The target is the mixed lineage kinase domain-containing protein of Exidia glandulosa HHB12029.

Target sequence: MSLSLGLAIASSAGDIAGQELTRSLTGIAEIILSAAEDIHIHKPAATALAHRVKETINVIVDAQTESGHTIISPEWKAALDDFKSVLIDIHHALDEIRQQSYLAQIIHRTRIATGIEDLSQRLKDAFAVLKVTFEV

Starting nanobody, numbered sequentially along the chain: QVQLVESGGGLVQAGGSLRLSCAASGFYFSLHRMYWYRQAPGKEREWVAAISTSGGRTEYADSVKGRFTISRDNAKNTVYLQMNSLKPEDTAVYYCYVDKQGDYWGQGTQVTVSA

Computed backbone of the complex, before any changes:
């Protein structure tokens, strides 16, 4: 399953249907969670990052209201696009790590740890912006 | 392979109670809102209740408000429907439902409420 599902929804986002947004975000979350499960070195950190992705997506999913409603403003759409961009980067980074041999992961362990921490901070920052714009 | 398995149905007298369970597997349960539907003989399947991913928000069809309570246990991958003050009109097959990039239904559990 590819991230093209998430990108397709972003490209259609003049009027994002709440069901399609939910399917896109939960699909991305599942891919990230699955990728984190395959990582050997720094597994607790990778798992914590994936869990944080799940938590942020649950907030968005639970915020949806009755009657096909997601409030869409230009500011909210821009924040959502930035948030999705961070999710794409998280998936690519975890996928790159899990494709390395165990020995390669050990050799690159410091770079991997720093990368995971950087992605965790970028996720926090992007979600904070998205939360501020929920009501606009 | 999404799997939803309902249980807890049966025959009960009007005014009685039943608790339905739906055991979920094959997906990340805590990412998804969960739903109960029911289908009475000769009628279309109708929505009964919904619950948010955390369980913090619940919604009910007007015909069951105040009598039915939906809940979930994310540690056990299970959603529940507590049905109180049952009426003959509640007689139906009850289905657990999830939208995971498509519709997934359980096999259903029969609830029969006698006068």
């Amino acid at each position: 399953m590819s991230l093209s599902l998430g990108l397709a929804i972003a490209s259609s986002a003049g009027d994002i249907a709440g069901q399609e947004l939910t399917r896109s975000l939960t699909g991305i979350a599942e891919i990230i969670l699955s990728a984190a499960e395959d990582i050997h070195i720094h597994k607790p950190a990778a798992t914590a990052l994936a869990h944080r992705v799940k938590e942020t997506i649950n907030v968005i999913v639970d915020a949806q209201t009755e009657s096909g409603h997601t409030i869409i403003s230009p500011e909210w759409k821009a924040a959502l696009d930035d948030f999705k961009s961070v999710l794409i980067d998280i998936h690519h980074a975890l996928d790159e790590i899990r494709q390395q041999s165990y020995l390669a992961q050990i050799i690159h362990r410091t770079r991997i740890a720093t990368g995971i921490e950087d992605l965790s901070q970028r996720l926090k920052d992007a979600f904070a912006v998205l939360k501020v714009t929920f009501e606009v | 392979q999404v799997q939803l398995v309902e249980s807890g149905g049966g025959l009960v007298q009007a005014g009685g109670s039943l608790r339905l369970s739906c055991a979920a597997s094959g997906f990340y349960f805590s990412l998804h809102r969960m739903y109960w539907y029911r289908q009475a003989p000769g009628k279309e399947r109708e929505w009964v209740a919904a619950i948010s991913t955390s369980g913090g928000r619940t919604e009910y069809a007007d015909s069951v408000k105040g009598r039915f309570t939906i809940s979930r246990d994310n540690a056990k991958n299970t959603v529940y429907l507590q049905m109180n003050s049952l009426k003959p009109e509640d007689t139906a097959v009850y289905y657990c439902y999830v939208d995971k990039q498509g519709d997934y239904w359980g096999q259903g559990t029969q609830v029969t409420v006698s006068a």

All structures and binding effects described here are computed, and none has been measured.

## Variant 1: Arg57Lys, Lys100Arg, Gly102Ser

Binder Arg57, in CDR2, has no stable contact. In CDR3, Lys100 forms a salt bridge with target Glu30, and Gly102 grazes target Arg23. In this binder, the three substitutions are predicted to boost binding, and the variant becomes the parent.

Lys57 now lies against target Glu66, Arg100 keeps the salt bridge, and Ser102 remains peripheral. Binder Gln101 stops packing on Arg23. A lysine beside a glutamate is plausibly favorable, but no single substitution can be credited.

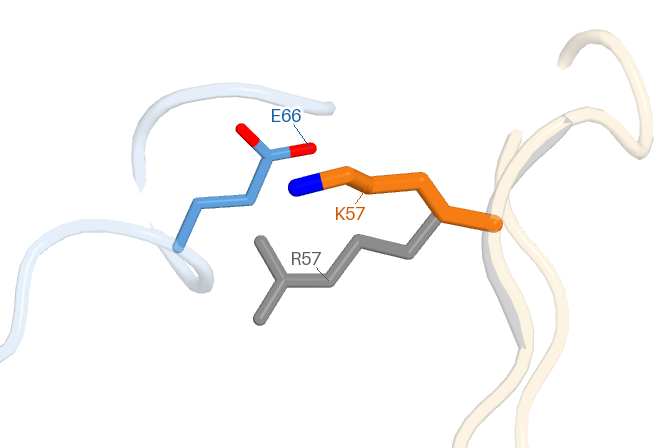
Arg57Lys near target Glu66, with the old binder laid onto the new pose, the old side chain gray, the new one orange and target residues blue. Throughout, dashed lines are the polar contacts of just the one model drawn; the text goes by what most predictions agree on, which may be fewer bonds.

## Variant 2: Ser30Asp, Lys57Arg, Gln101Leu

The backbone of CDR1 Ser30 hydrogen-bonds to target Asn58, Lys57 rests on target Glu66, and Gln101 makes a backbone hydrogen bond with target Arg23. All told, this variant is predicted to bind much more weakly than the parent.

Asp30 gains a salt bridge with target Lys54, and Arg57 still meets Glu66. However, Leu101 has no lasting contact, the binder shifts, and its His32 stops packing on target Thr26. These losses may outweigh the new charge pair.

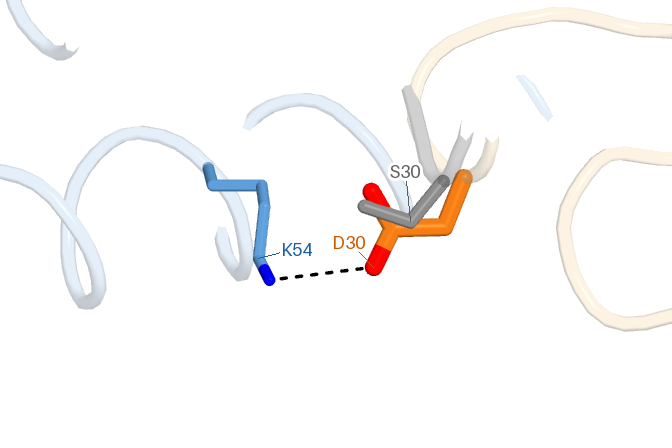
Ser30Asp beside target Lys54.

## Variant 3: Tyr28Phe, Arg33Lys, Ser52Ala

In CDR1, Tyr28 lies against target Glu30 and Leu33 and hydrogen-bonds to Glu37 and the Ser34 backbone. Binder Arg33 contacts target Val61 and hydrogen-bonds to Thr65, while CDR2 Ser52 touches target Asp62. For this combination, predicted binding is far lower.

The pose moves. Phe28 and Ala52 retain their packing, but Phe28 has no hydroxyl for hydrogen bonding, and Lys33 only brushes Asp62. Losing polar anchors at two positions is a likely cause.

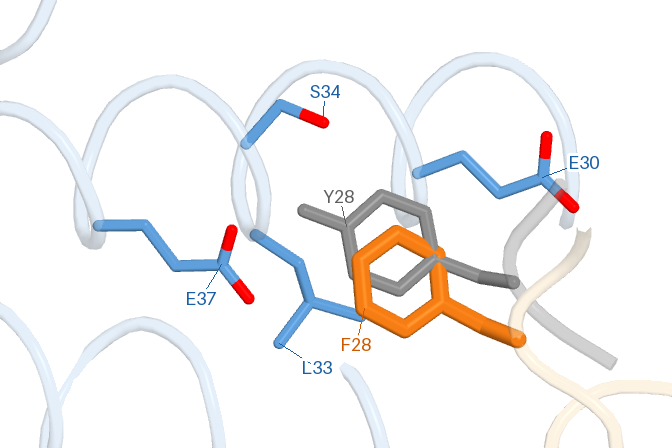
Tyr28Phe with target Glu30, Leu33, Ser34 and Glu37.

## Variant 4: Tyr28Phe, Thr53Tyr, Gln101Glu

Binder Tyr28 bonds to target Ser34 and Glu37, and Gln101 to target Arg23. CDR2 Thr53 sits against target Asn58 and Asp62, hydrogen-bonding to Asp62 through both backbone and side chain. Predicted binding after these substitutions is sharply reduced.

No reliable pose emerges, so the new contacts are unknown. A tyrosine may be too large for the threonine's place.

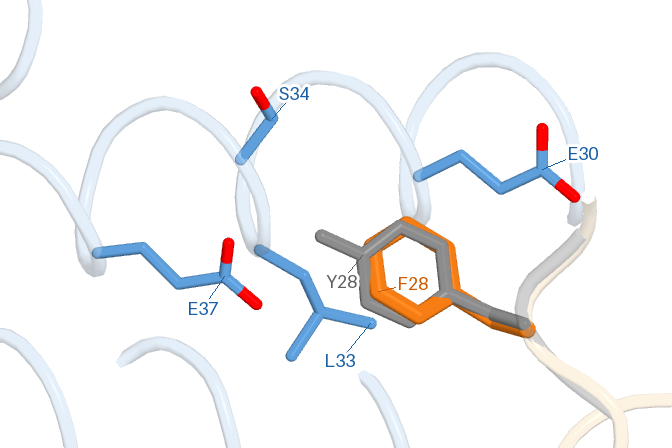
Tyr28Phe laid onto the parent's pose, with target Glu30, Leu33, Ser34 and Glu37.

## Variant 5: Tyr28His

Here only binder Tyr28 changes, the residue that spans target Glu30, Leu33, Ser34 and Glu37. The Tyr28His variant is expected to engage the target less strongly than the parent does.

His28 preserves the packing on Glu30 and Leu33 but makes neither hydrogen bond. Elsewhere, binder Asp99 gains packing on target Arg23. Histidine is polar, yet probably too short to reach where the tyrosine hydroxyl does.

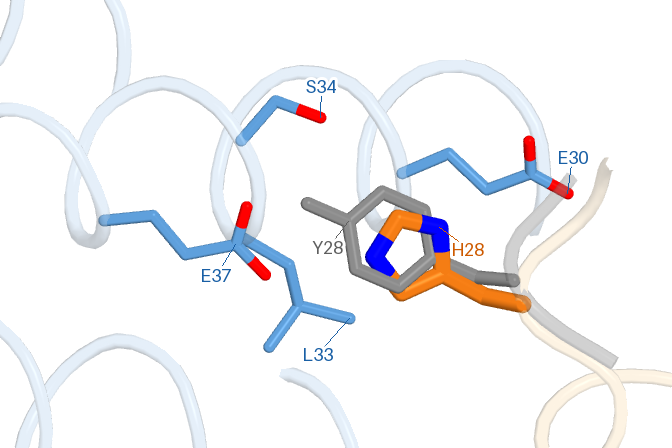
Tyr28His with target Glu30, Leu33, Ser34 and Glu37.

## Variant 6: Arg33Thr

Binder Arg33 extends along target Val61 and Thr65, hydrogen-bonding to the latter. In this binder, Arg33Thr greatly reduces predicted binding.

Thr33 hardly reaches Val61, and binder Ser30 loses its backbone bond to target Asn58. This isolated substitution suggests that arginine's long reach both supplies contacts and helps seat CDR1.

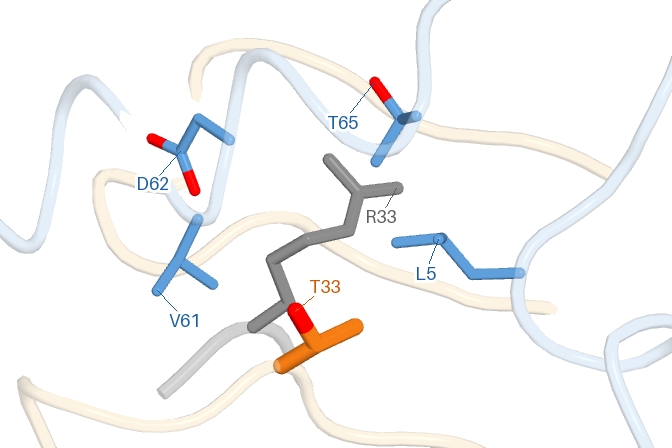
Arg33Thr with target Leu5, Val61, Asp62 and Thr65.

## Variant 7: Arg33Tyr, Tyr35Phe, Glu59Tyr

Of these binder residues, only Arg33 has stable contacts, with target Val61 and Thr65. Tyr35 lies in CDR1 and Glu59 in CDR2. All told, the variant is predicted to bind far more weakly.

Its placement is too uncertain to assign contacts. A rigid ring may be a poor replacement for flexible arginine, though the other substitutions could contribute.

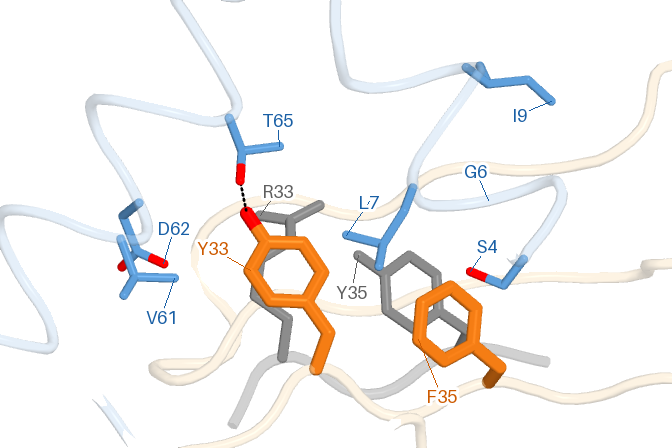
Arg33Tyr and Tyr35Phe with nearby target residues, including Val61, Asp62 and Thr65.

## Variant 8: Tyr28Ile, Thr53Asn, Lys57Ile

Binder Tyr28 hydrogen-bonds to target Ser34 and Glu37, Thr53 bonds to target Asp62, and Lys57 adjoins target Glu66. For these substitutions, computed binding is much lower.

The complex has no dependable pose. The two isoleucines remove a hydroxyl and a positive charge that faced glutamates, which could explain the decline.

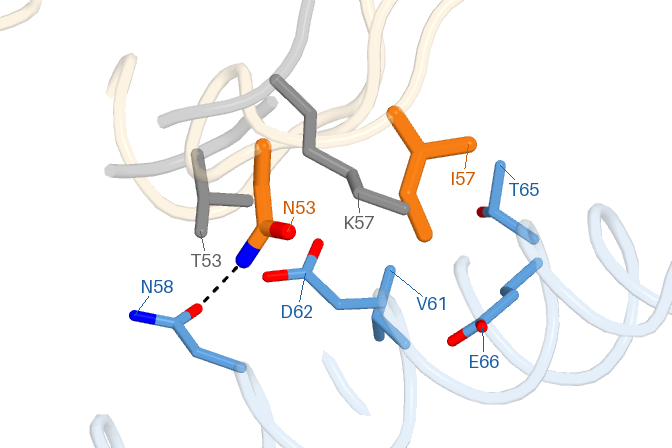
Thr53Asn and Lys57Ile with target Asn58, Val61, Asp62, Thr65 and Glu66.

## Variant 9: Tyr28Met

Binder Tyr28 combines ring packing on target Glu30 and Leu33 with hydrogen bonds to Ser34 and Glu37. Predicted binding after Tyr28Met falls steeply.

Met28 covers Glu30 and Leu33 without making either bond. Since histidine does the same at a smaller cost, the contacts do not explain the size of the drop. Both results suggest that packing alone is insufficient here.

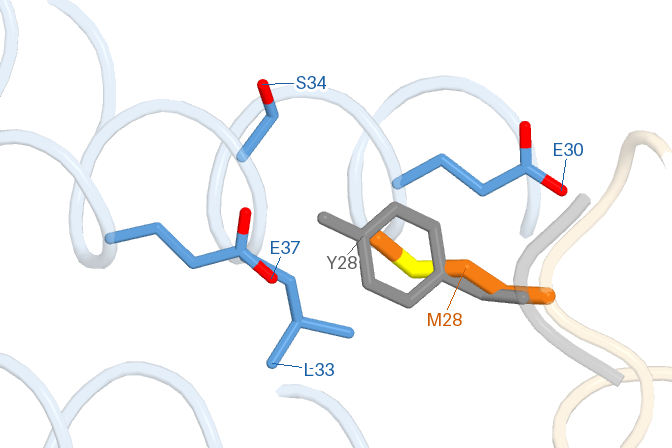
Tyr28Met with target Glu30, Leu33, Ser34 and Glu37.

## Variant 10: Arg33Tyr, Ser52Tyr, Asp103Thr

Binder Arg33 meets target Val61 and Thr65, Ser52 rests on target Asp62, and CDR3 Asp103 skims target Arg23. This variant is expected to engage the target far less strongly than the parent does.

It cannot be placed with confidence. Two added rings may crowd the surface around Val61 and Asp62.

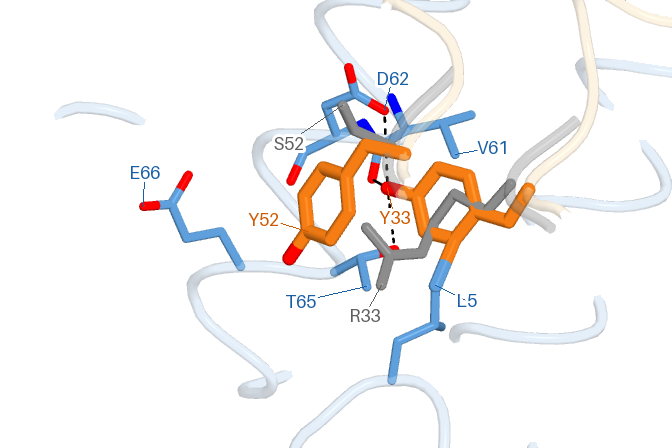
Arg33Tyr and Ser52Tyr with target Leu5, Val61, Asp62, Thr65 and Glu66.

## Variant 11: Ser30Gly, Tyr35Leu, Arg100Ile

Binder Ser30 bonds through its backbone to target Asn58, Tyr35 has no stable partner, and Arg100 pairs with target Glu30. In this binder, the substitutions markedly reduce predicted binding.

Gly30 only grazes target Lys54 and Asn58, Leu35 remains unengaged, and Ile100 scarcely meets Glu30. Binder Tyr28 gains a backbone bond with Glu30 and packing on Glu37. These apparently cannot offset the lost salt bridge and Asn58 bond.

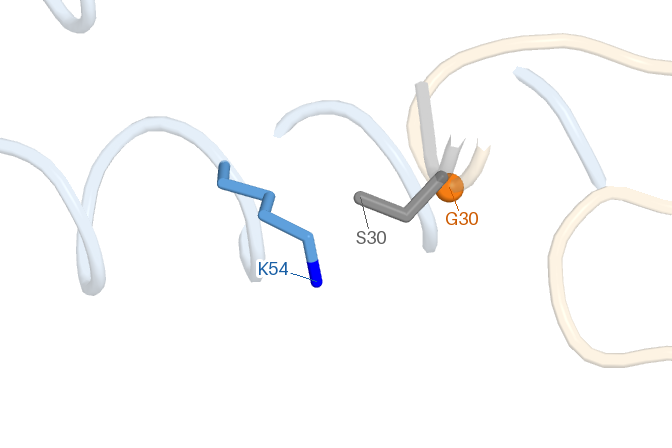
Ser30Gly beside target Lys54.

## Variant 12: Leu31Tyr, Ser52Arg, Lys57Ala

CDR1 Leu31 nestles among target Ala29, Glu30, Leu33 and Lys54. Binder Ser52 and Lys57 touch target Asp62 and Glu66, respectively. All told, this variant binds much more weakly in the prediction.

No trustworthy pose results. Arginine would complement the charge of Asp62, but it and Tyr31 may both be too bulky for their sites.

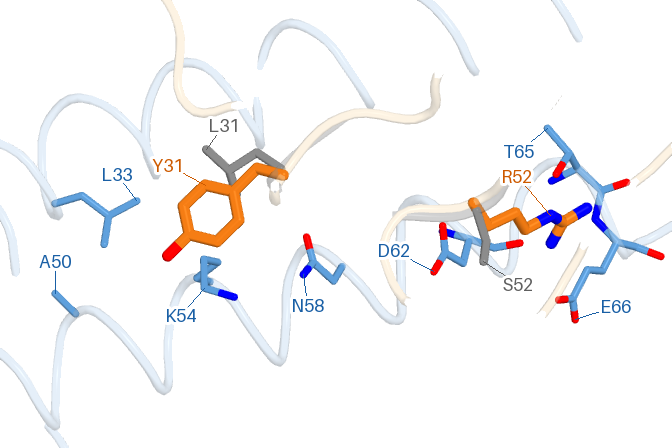
Leu31Tyr and Ser52Arg laid onto the parent's pose, with target residues including Leu33, Lys54 and Asp62.

## Variant 13: Arg33Leu, Ser52His, Thr53Arg

Binder Arg33 contacts target Val61 and Thr65, while Ser52 and Thr53 converge on target Asp62. For this trio of substitutions, modelled binding is far lower.

The pose is unresolved. Leucine cannot make arginine's side-chain hydrogen bond, and larger residues at 52 and 53 may hold CDR2 away from Asp62.

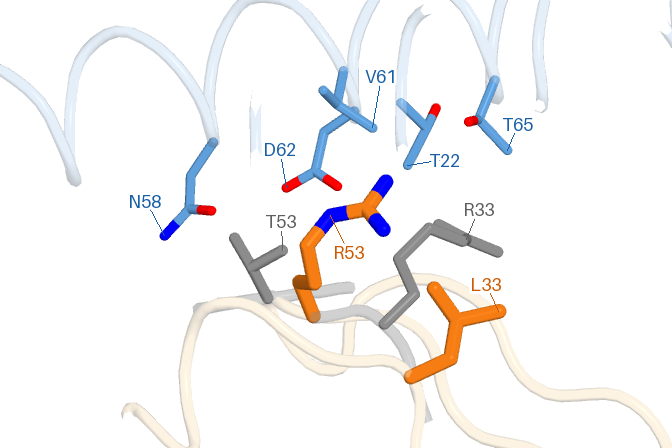
Thr53Arg and Arg33Leu with target Thr22, Asn58, Val61, Asp62 and Thr65.

## Variant 14: Ser54Leu

Binder Ser54, in CDR2, makes only glancing contact with target Asp62. Predicted binding after Ser54Leu is improved, and this variant becomes the parent.

Leu54 lies against target Asn58 and bonds to Asp62 through its backbone. Binder Thr53 trades packing on Asn58 for a hydrogen bond to it, and binder Leu31 gains contact with target Ile57. Leucine probably covers unused surface and settles the loop against the helix.

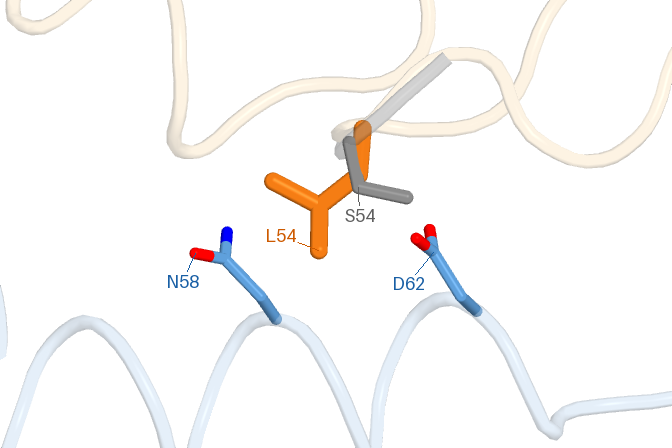
Ser54Leu with target Asn58 and Asp62.

## Variant 15: Phe27Tyr, Tyr28Trp, Leu54Val

CDR1 Phe27 brushes target Glu30, and Tyr28 rests on target Glu30 and Leu33 while bonding to Glu37. Binder Leu54 contacts target Asn58 and Asp62. The variant is predicted to engage the target much less strongly than the parent does.

No convincing pose is found. Tryptophan lacks tyrosine's hydroxyl and valine has less reach than leucine, but their effects cannot be separated.

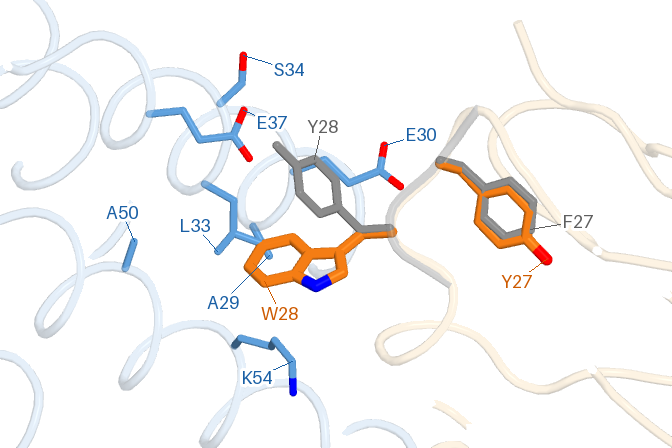
Tyr28Trp and Phe27Tyr laid onto the parent's pose, with target residues including Glu30, Leu33 and Glu37.

## The final design and the target's preferences

Variant 14 is the best design, carrying Ser54Leu, Arg57Lys, Lys100Arg and Gly102Ser. It is predicted to bind far better than the starting nanobody, with moderate confidence in the modelled interface.

Final sequence: QVQLVESGGGLVQAGGSLRLSCAASGFYFSLHRMYWYRQAPGKEREWVAAISTLGGKTEYADSVKGRFTISRDNAKNTVYLQMNSLKPEDTAVYYCYVDRQSDYWGQGTQVTVSA

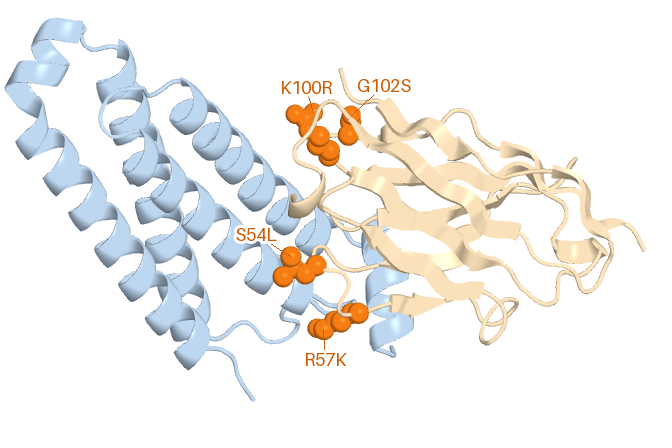
The final complex, with the target pale blue, the binder pale orange and side chains that differ from the start as orange spheres.

On this largely helical surface, the predictions favor tyrosine at binder position 28, packing on target Leu33 and bonding to Glu37, and a long arginine at 33, reaching target Val61. In CDR2, they favor leucine over serine at 54, against target Asn58. Single substitutions support these three preferences.

Other preferences rest on modelled contacts and combined substitutions. Binder Ser30 bonds to target Asn58, Leu31 supplies nonpolar packing near target Ala29 and Ile57, and small, polar Ser52 and Thr53 fit against target Asp62. Target Glu30 takes a hydrogen bond from binder His32 and a positive side chain at 100, while target Arg23 pairs with binder Asp99 and bonds to Gln101.

The predictions argue against removing the hydroxyl at 28 or shortening residue 33 and, less directly, against adding bulk at 31, 52 or 53 or losing the charge at 100. They favor keeping these anchors while adding packing at a lightly engaged neighbor such as position 54.